# Designing a minibinder against YjbR

The target is the YjbR protein from Actinomycetes.

Target sequence: MSATGDDVRAYALSLAETSEQFAWGMPIFRVAGKLFLTLPENETSMAVRCPAVDRDELVVAEPEKFWIAAHEANNPWVRVRLAALDDRDELEAIVLDSWRQAAPRHLLDDAE

Starting binder sequence: NPNEKLTEEEAKELLRLVIEIYEEYEDELSEEQKDAFMLIGNFVEQRGGEITMEQVEEVLEAVRRILER

The two are predicted to dock like this:
């Protein structure tokens, strides 16, 4: 699919205690106050939390979809090219995984 | 001149500076402070040669405020 920032926004805001704000020239998303997603580059990509081992594997396996921004190399984040995603299920899985890494424990018990 | 824009090389130097400061202090930063550094990095990266001198001051002030906490 050719996913957009609106697709990301709609799904992210459906998740519990998730809010959008505008900061540093881009939309950002927090769950219970903790950052888990940004929409940089005029919403053509997103940055999401991703453990470094998993991130390195994704970049090798699917470089058309995933890359590492220089200033994020020492943090567990990965960049996702939205237009390259296969379908909505893939989009939602990536967003949800990031949300789960940031969400407080009481949300994880309920969301599972 | 607050409205004067950086060259592309100067913008790359600013991003490099932000990264170097982050790397120097990262062991002392909370998760919230690390997130704040990342957002500043995103701003510098995507603006490049569109960054004004006023915005350089905003970036540096934001970094300073993070480190003072």
């Amino acid at each position: 699919m050719s996913a957009t920032g609106d697709d990301v926004r709609a799904y992210a805001l459906s998740l519990a205690e998730t809010s959008e704000q505008f900061a540093w020239g881009m939309p950002i998303f927090r769950v219970a106050g903790k950052l888990f997603l940004t929409l940089p580059e005029n919403e053509t990509s997103m940055a999401v939390r991703c453990p470094a081992v998993d991130r390195d594997e994704l970049v090798v396996a699917e470089p058309e979809k995933f890359w590492i921004a220089a200033h994020e190399a020492n943090n567990p984040w990965v960049r996702v090219r939205l237009a390259a995603l296969d379908d909505r299920d893939e989009l939602e899985a990536i967003v949800l995984d990031s949300w789960r890494q940031a969400a407080p424990r009481h949300l994880l018990d309920d969301a599972e | 001149n607050p409205n004067e824009k950086l060259t592309e090389e100067e913008a790359k130097e600013l991003l490099r500076l932000v990264i170097e400061i982050y790397e120097e202090y990262e062991d002392e930063l909370s998760e919230e402070q690390k997130d704040a550094f990342m957002l500043i990095g995103n701003f510098v990266e995507q603006r490049g040669g569109e960054i004004t001198m006023e915005q350089v001051e905003e970036v540096l002030e934001a970094v300073r405020r993070i480190l003072e906490r």

All structures and effects on binding described here are computed predictions, not measurements.

## Candidate 1: E to D at position 31

Binder E31, on helix 2, forms a salt bridge with target R49. The substitution modeled here shortens it to D, and it appears to leave binding about the same. D31 pairs with target K34 instead, and binder Q46 gains contact with target P40. One charge pair probably stands in for the other. The starting design remains the best design so far.

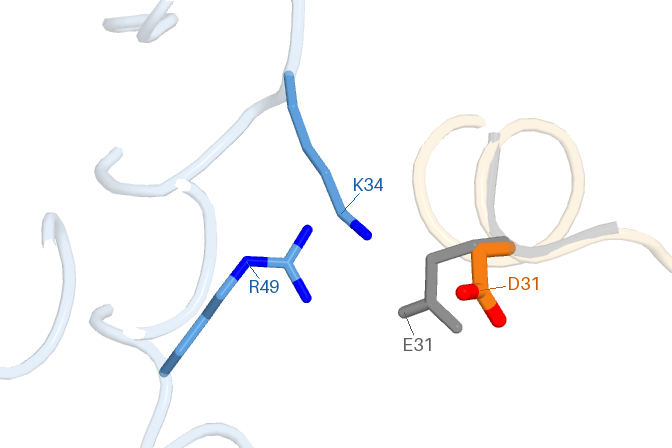
E to D at binder position 31 is shown with target K34 and R49, with the old side chain gray, the new one orange and target residues blue. Each close-up shows one of several predicted models, with close polar atoms joined by dashes; the text goes by what most predictions agree on, which may be fewer bonds.

## Candidate 2: E to Q at position 58

Binder E58, on helix 3, only grazes target W24. Consider removing its charge with Q: predicted binding hardly changes. Q58 is just as marginal a neighbor of W24, which suggests that the charge contributes little. The substitution is not kept.

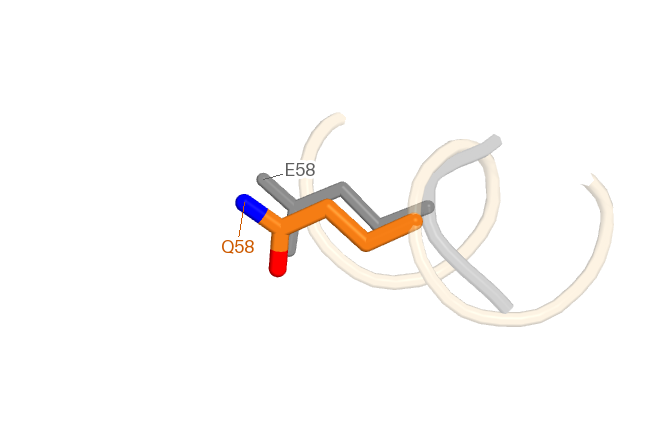
E to Q at binder position 58 is shown in close-up.

## Candidate 3: F to V at position 43

Binder F43, on helix 2, rests against target W24. The V variant behaves as a weaker binder in the prediction and is dropped. V43 touches target A23 and W24, but binder L39 and A62 lose contact with W24. Although other contacts appear elsewhere, the small branched side chain probably cannot replace an aromatic ring in the nonpolar cluster around W24.

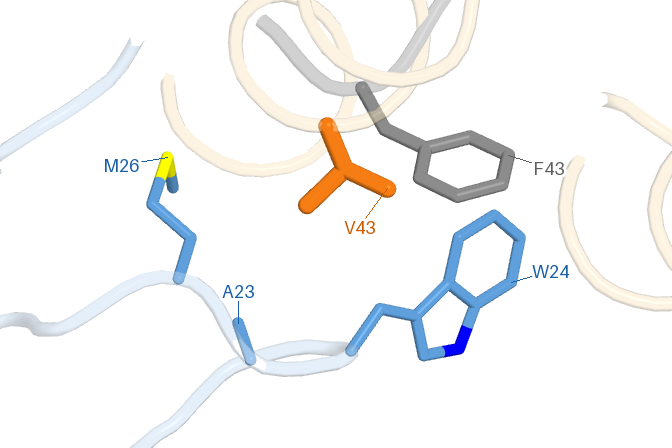
F to V at binder position 43 is shown with target A23, W24 and M26.

## Candidate 4: M to K at position 38 and V to A at position 59

Binder M38, on helix 2, lies against target E72 and W77, while binder V59, on helix 3, skims target W24. Predicted binding by this variant falls far below that of the best design so far, and neither substitution is kept. The binder cannot be placed reliably on the target, so there are no new contacts to interpret. Burying a charge at 38 or removing nonpolar bulk at 59 could each be costly.

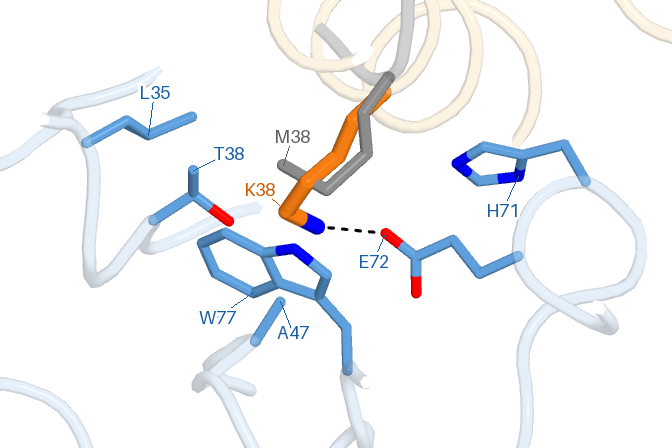
M to K at binder position 38 is shown with target L35, T38, A47, H71, E72 and W77.

## Candidate 5: E to K at position 58

This substitution reverses the charge of binder E58, at the fringe of target W24. Predicted binding stays put. K58 makes equally little contact, while binder Q46 picks up target P40. With acidic, neutral and basic residues faring alike, position 58 seems indifferent to charge. E58 is retained.

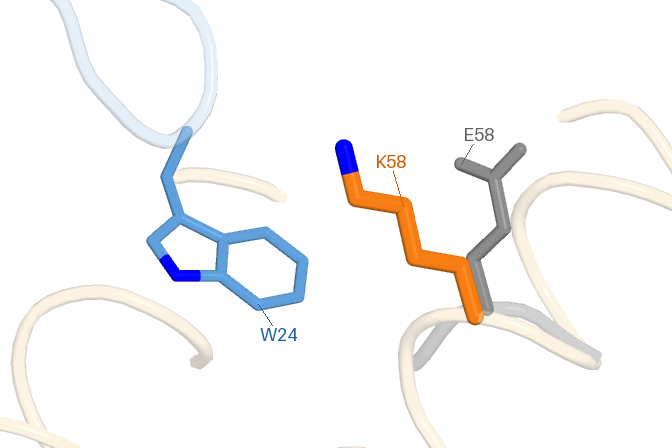
E to K at binder position 58 is shown with target W24.

## Candidate 6: E to F at position 45

Binder E45, on helix 2, touches target H71 and forms a salt bridge with target R79, but also sits near the like charge of target E41. When F is modeled here, binding appears essentially unaffected. F45 keeps only the H71 contact, so losing an attraction may be offset by losing a repulsion. The starting design still stands.

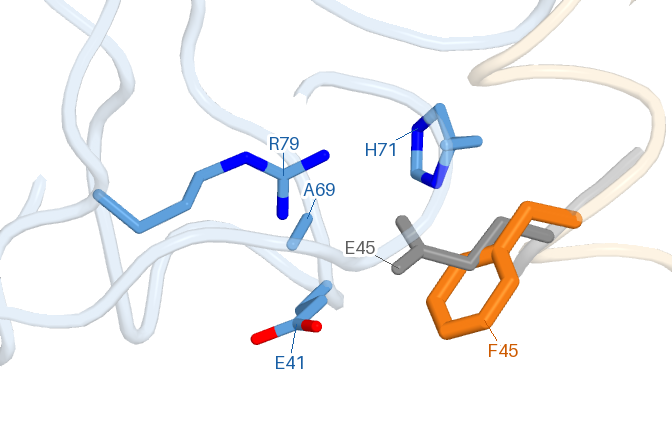
E to F at binder position 45 is shown with target E41, A69, H71 and R79.

## Candidate 7: L to Y at position 15

Binder L15, on helix 1, scarcely reaches target H71. Take Y in its place: this is predicted to help binding. Y15 lies against target A70 and H71 and hydrogen bonds to both the backbone and the side chain of H71. Its longer reach and hydroxyl group probably turn a passing contact into an anchor.

Elsewhere, binder M38 gains a backbone hydrogen bond to target H71, binder N42 bonds to target T38, and binder V59 settles against target W24 as binder L39 leaves it. This becomes the best design so far, and Y15 is carried forward.

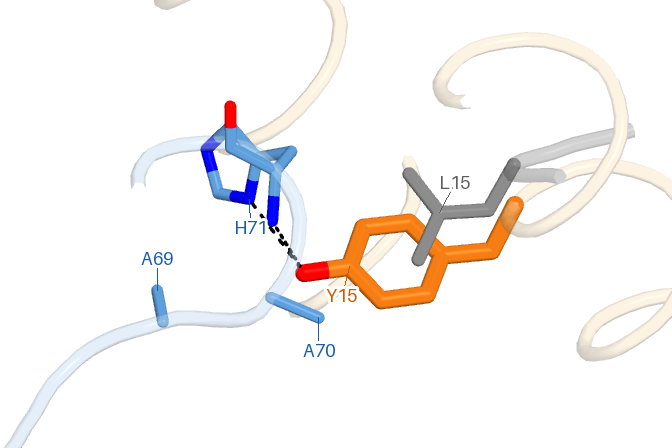
L to Y at binder position 15 is shown with target A69, A70 and H71.

## Candidate 8: E to Y at position 23 and I to Q at position 40

In the Y15 design, binder E23 on helix 1 just brushes target N74, and binder I40 on helix 2 leans on target W24. The variant behaves as a much poorer binder in the prediction and is set aside. Y23 contacts N74 and hydrogen bonds to the backbone of target A70, while Q40 still meets W24. These contacts do not explain the drop. A polar amide may suit the W24 cluster poorly, but neither substitution is tested alone.

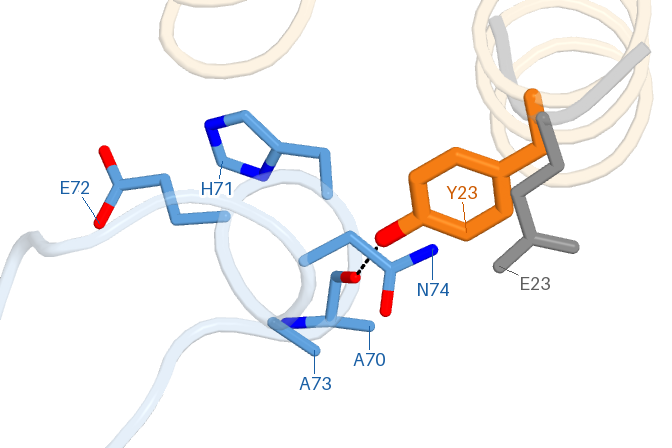
E to Y at binder position 23 is shown with target A70, H71, E72, A73 and N74.

## Candidate 9: E to D at position 26 and N to S at position 42

Binder E26, on helix 1, hydrogen bonds to target N74. Binder N42, on helix 2, touches target M26 and hydrogen bonds to target T38, H71 and R79. Predicted binding by the variant resembles that of the best design so far. D26 has no consistent target partner, while S42 keeps all of its predecessor's contacts except T38. A small hydroxyl side chain thus seems sufficient at 42. The pair is not adopted.

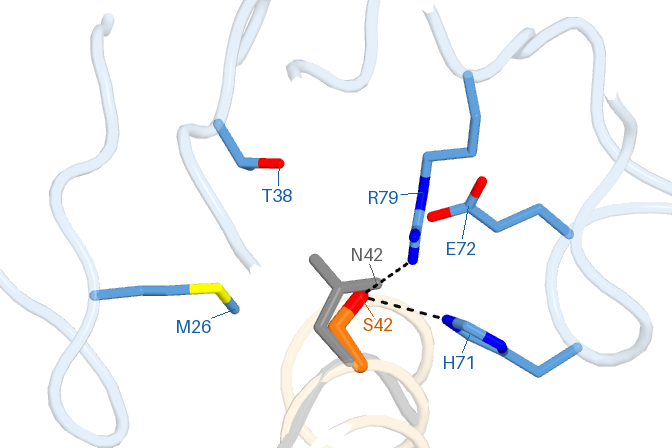
N to S at binder position 42 is shown with target M26, T38, H71, E72 and R79.

## Candidate 10: E to Q at position 31 and E to R at position 45

Binder E31 now only grazes target R49, while binder E45 touches target H71 and pairs with target R79, close to target E41. With both substitutions, predicted binding goes down, so neither is kept.

Q31 hydrogen bonds to target N75 and touches target P76. R45 pairs with E41 and meets target W67, but brings its positive charge near R79. Binder Y22 and N42 also lose their bonds to target N75 and T38, respectively. The new repulsion or these wider shifts may be responsible.

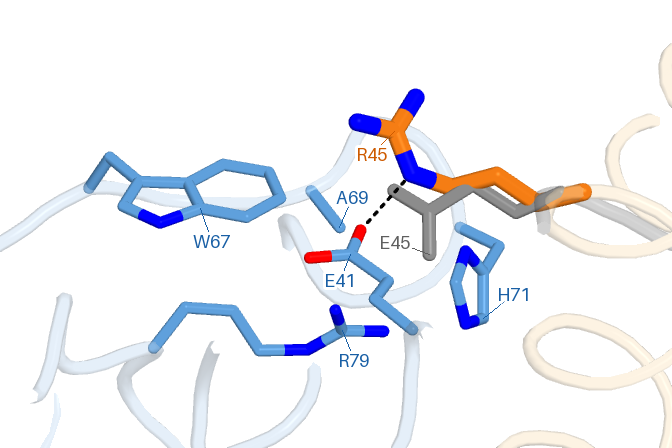
E to R at binder position 45 is shown with target E41, W67, A69, H71 and R79.

## Candidate 11: Y to L at position 15 and M to R at position 38

Binder Y15 holds target A70 and H71, while binder M38 contacts target E72 and W77 and has a backbone hydrogen bond to H71. Modeled together, the substitutions appear to impair binding and are discarded. R38 forms a salt bridge with E72 and touches target N75 and W77, but L15 hardly reaches H71, and neither position hydrogen bonds to it. Losing Y15 could account for the decline alone, leaving the effect of R38 uncertain.

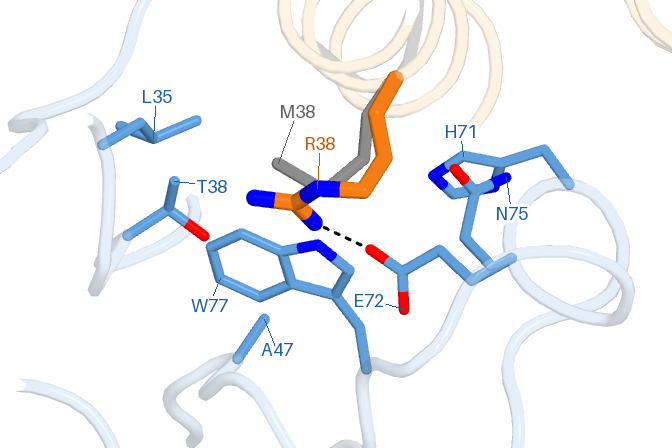
M to R at binder position 38 is shown with target L35, T38, A47, H71, E72, N75 and W77.

## Candidate 12: Y to M at position 15

Binder Y15 covers target A70 and H71 and hydrogen bonds to the latter. Consider the flexible, nonpolar M instead: it is predicted to hurt binding. M15 touches H71 without hydrogen bonding, and binder M38 loses its backbone bond to that residue. Since both L and M trail Y, nonpolar contact alone seems insufficient here. Y15 stays.

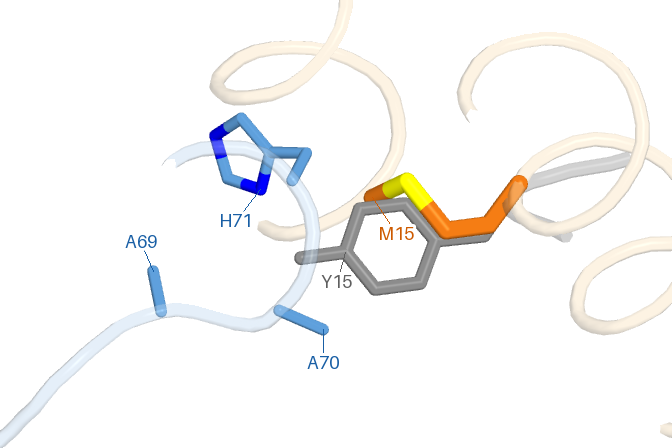
Y to M at binder position 15 is shown with target A69, A70 and H71.

## Candidate 13: E to A at position 31

Binder E31 makes only glancing contact with target R49. The A variant is predicted to behave much like the best design so far. A31 has no lasting target contact, and binder L39 regains target W24. Together with the result for D, this suggests that an acid at 31 is dispensable. The substitution is not carried forward.

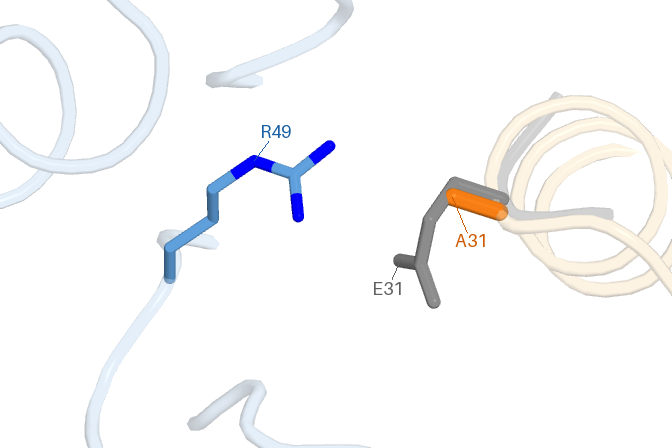
E to A at binder position 31 is shown with target R49.

## Candidate 14: Y to D at position 22

Binder Y22, on helix 1, hydrogen bonds to target N75. Predicted binding by the D variant trails that of the best design so far. D22 merely skims target H71 and N75, and binder E26 and N42 lose their bonds to target N74 and T38, respectively. D is probably too short to support this loop, and new contacts with target K34 and P40 do not appear to compensate. Y22 is retained.

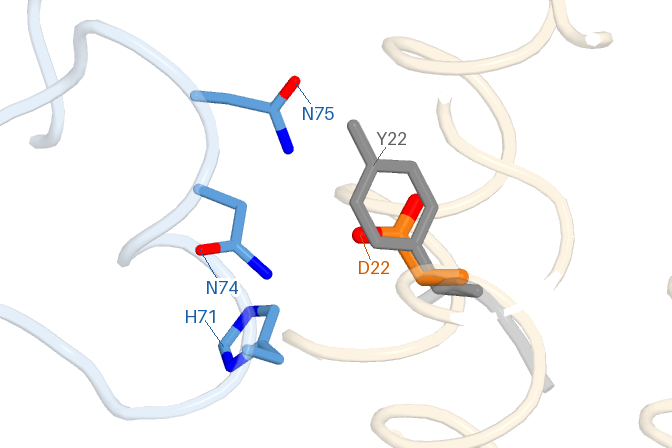
Y to D at binder position 22 is shown with target H71, N74 and N75.

## Candidate 15: L to M at position 39 and V to A at position 59

Binder L39, on helix 2, sits on the nonpolar strand residues M26, I28 and L35 of the target, and binder V59 meets target W24. With these substitutions, predicted binding falls, and both are dropped. M39 exchanges M26 for W24, A59 nearly loses W24, and binder N42 loses its bond to target R79. Looser nonpolar packing is a plausible cause. A59 also occurs in candidate 4, but never alone, so its share is unknown.

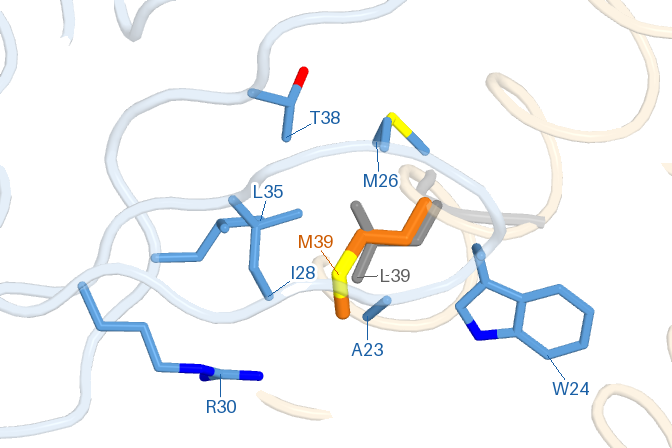
L to M at binder position 39 is shown with target A23, W24, M26, I28, R30, L35 and T38.

## Candidate 16: K to F at position 34 and E to L at position 45

Binder K34, on helix 2, lightly brushes target N75, while binder E45 contacts target H71 and R79 near target E41. The modeled pair appears to impair binding severely and is rejected. F34 rests on N75, but L45 only grazes target W67, A69, H71 and R79, and binder N42 loses its bond to target T38. The missing R79 salt bridge is unlikely to be the whole explanation, because F45 also lacks it. Reduced contact with H71, or the ring at 34, may matter.

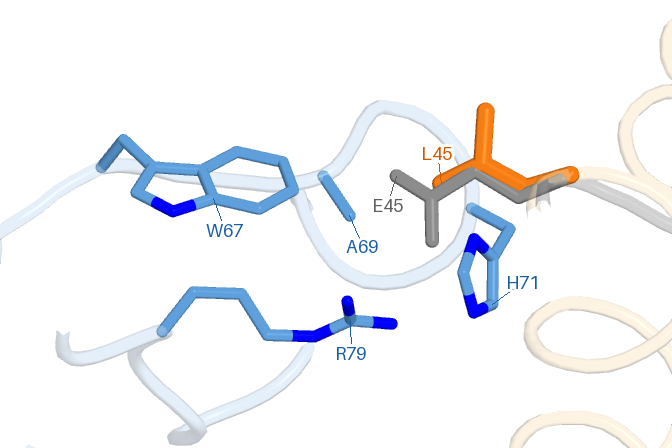
E to L at binder position 45 is shown with target W67, A69, H71 and R79.

## Candidate 17: M to I at position 38 and N to S at position 42

Binder M38 contacts target H71, E72 and W77, and binder N42, a helical turn away, contacts target M26, T38, H71 and R79. Take the substitutions together: they are predicted to help binding, and both are kept.

I38 retains the backbone hydrogen bond to H71 and fits against target H71, E72 and N75, leaving W77. S42 gives up only T38. Binder Q46 gains target P40, while binder E26 loses target N74. The more compact side chains may seat helix 2 better against the region around H71. S42 brings no gain alongside D26, which hints at a role for I38, but neither is isolated.

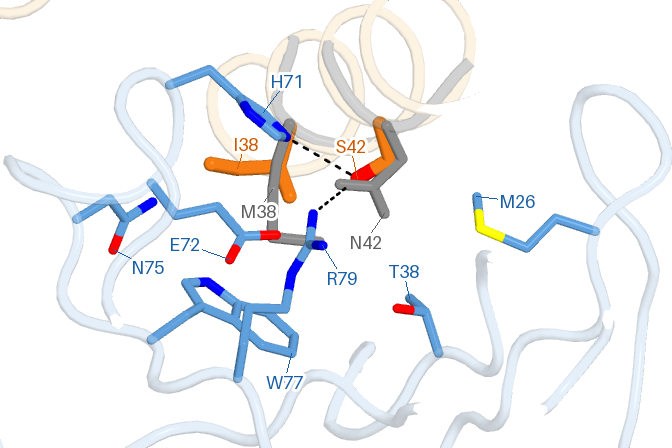
M to I at binder position 38 and N to S at position 42 are shown with target M26, T38, H71, E72, N75, W77 and R79.

## The final design and what the target favors

Candidate 17 is the best design overall, carrying L to Y at position 15, M to I at position 38 and N to S at position 42. It is predicted to bind far better than the starting design, with a confidently modeled interface.

Final binder sequence: NPNEKLTEEEAKELYRLVIEIYEEYEDELSEEQKDAFILIGSFVEQRGGEITMEQVEEVLEAVRRILER

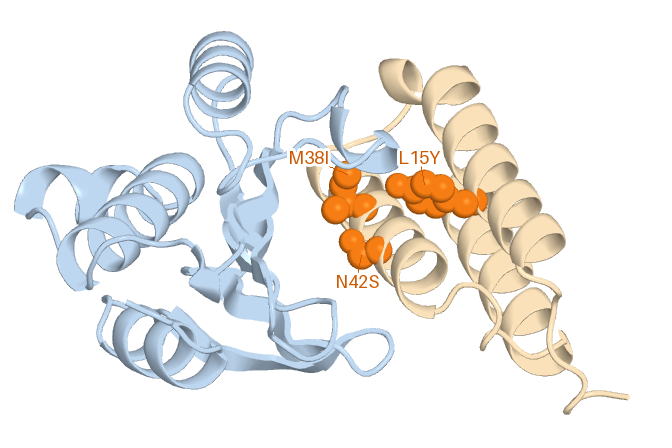
The final complex is shown with the target pale blue, the binder pale orange and the side chains that differ from the start as orange spheres.

The predictions favor a binder that surrounds target H71. The clearest preference is at binder position 15, where Y, with its ring and hydroxyl group, outperforms L and M. Binder I19 adds nonpolar contact, and a branched nonpolar I38 works well with a small polar S42 that hydrogen bonds to target H71 and R79.

They also favor nonpolar cover for target W24, supplied by binder I40, F43, V59 and A62, with F preferred to V at 43. Nearby, binder L39 rests on target I28 and L35, and binder D35, which is never varied, pairs with target R49. Y is preferred to D at binder position 22, although it is not among the final design's main contacts.

Charge seems to matter little at binder positions 31 and 58, and position 45 accepts E or F. The predictions argue against the smaller replacements tried for the binder's aromatic residues at 15, 22 and 43. Less certainly, because the evidence comes from paired substitutions, they discourage a positive charge at 38, a polar residue at 40, R or L at 45 and A at 59.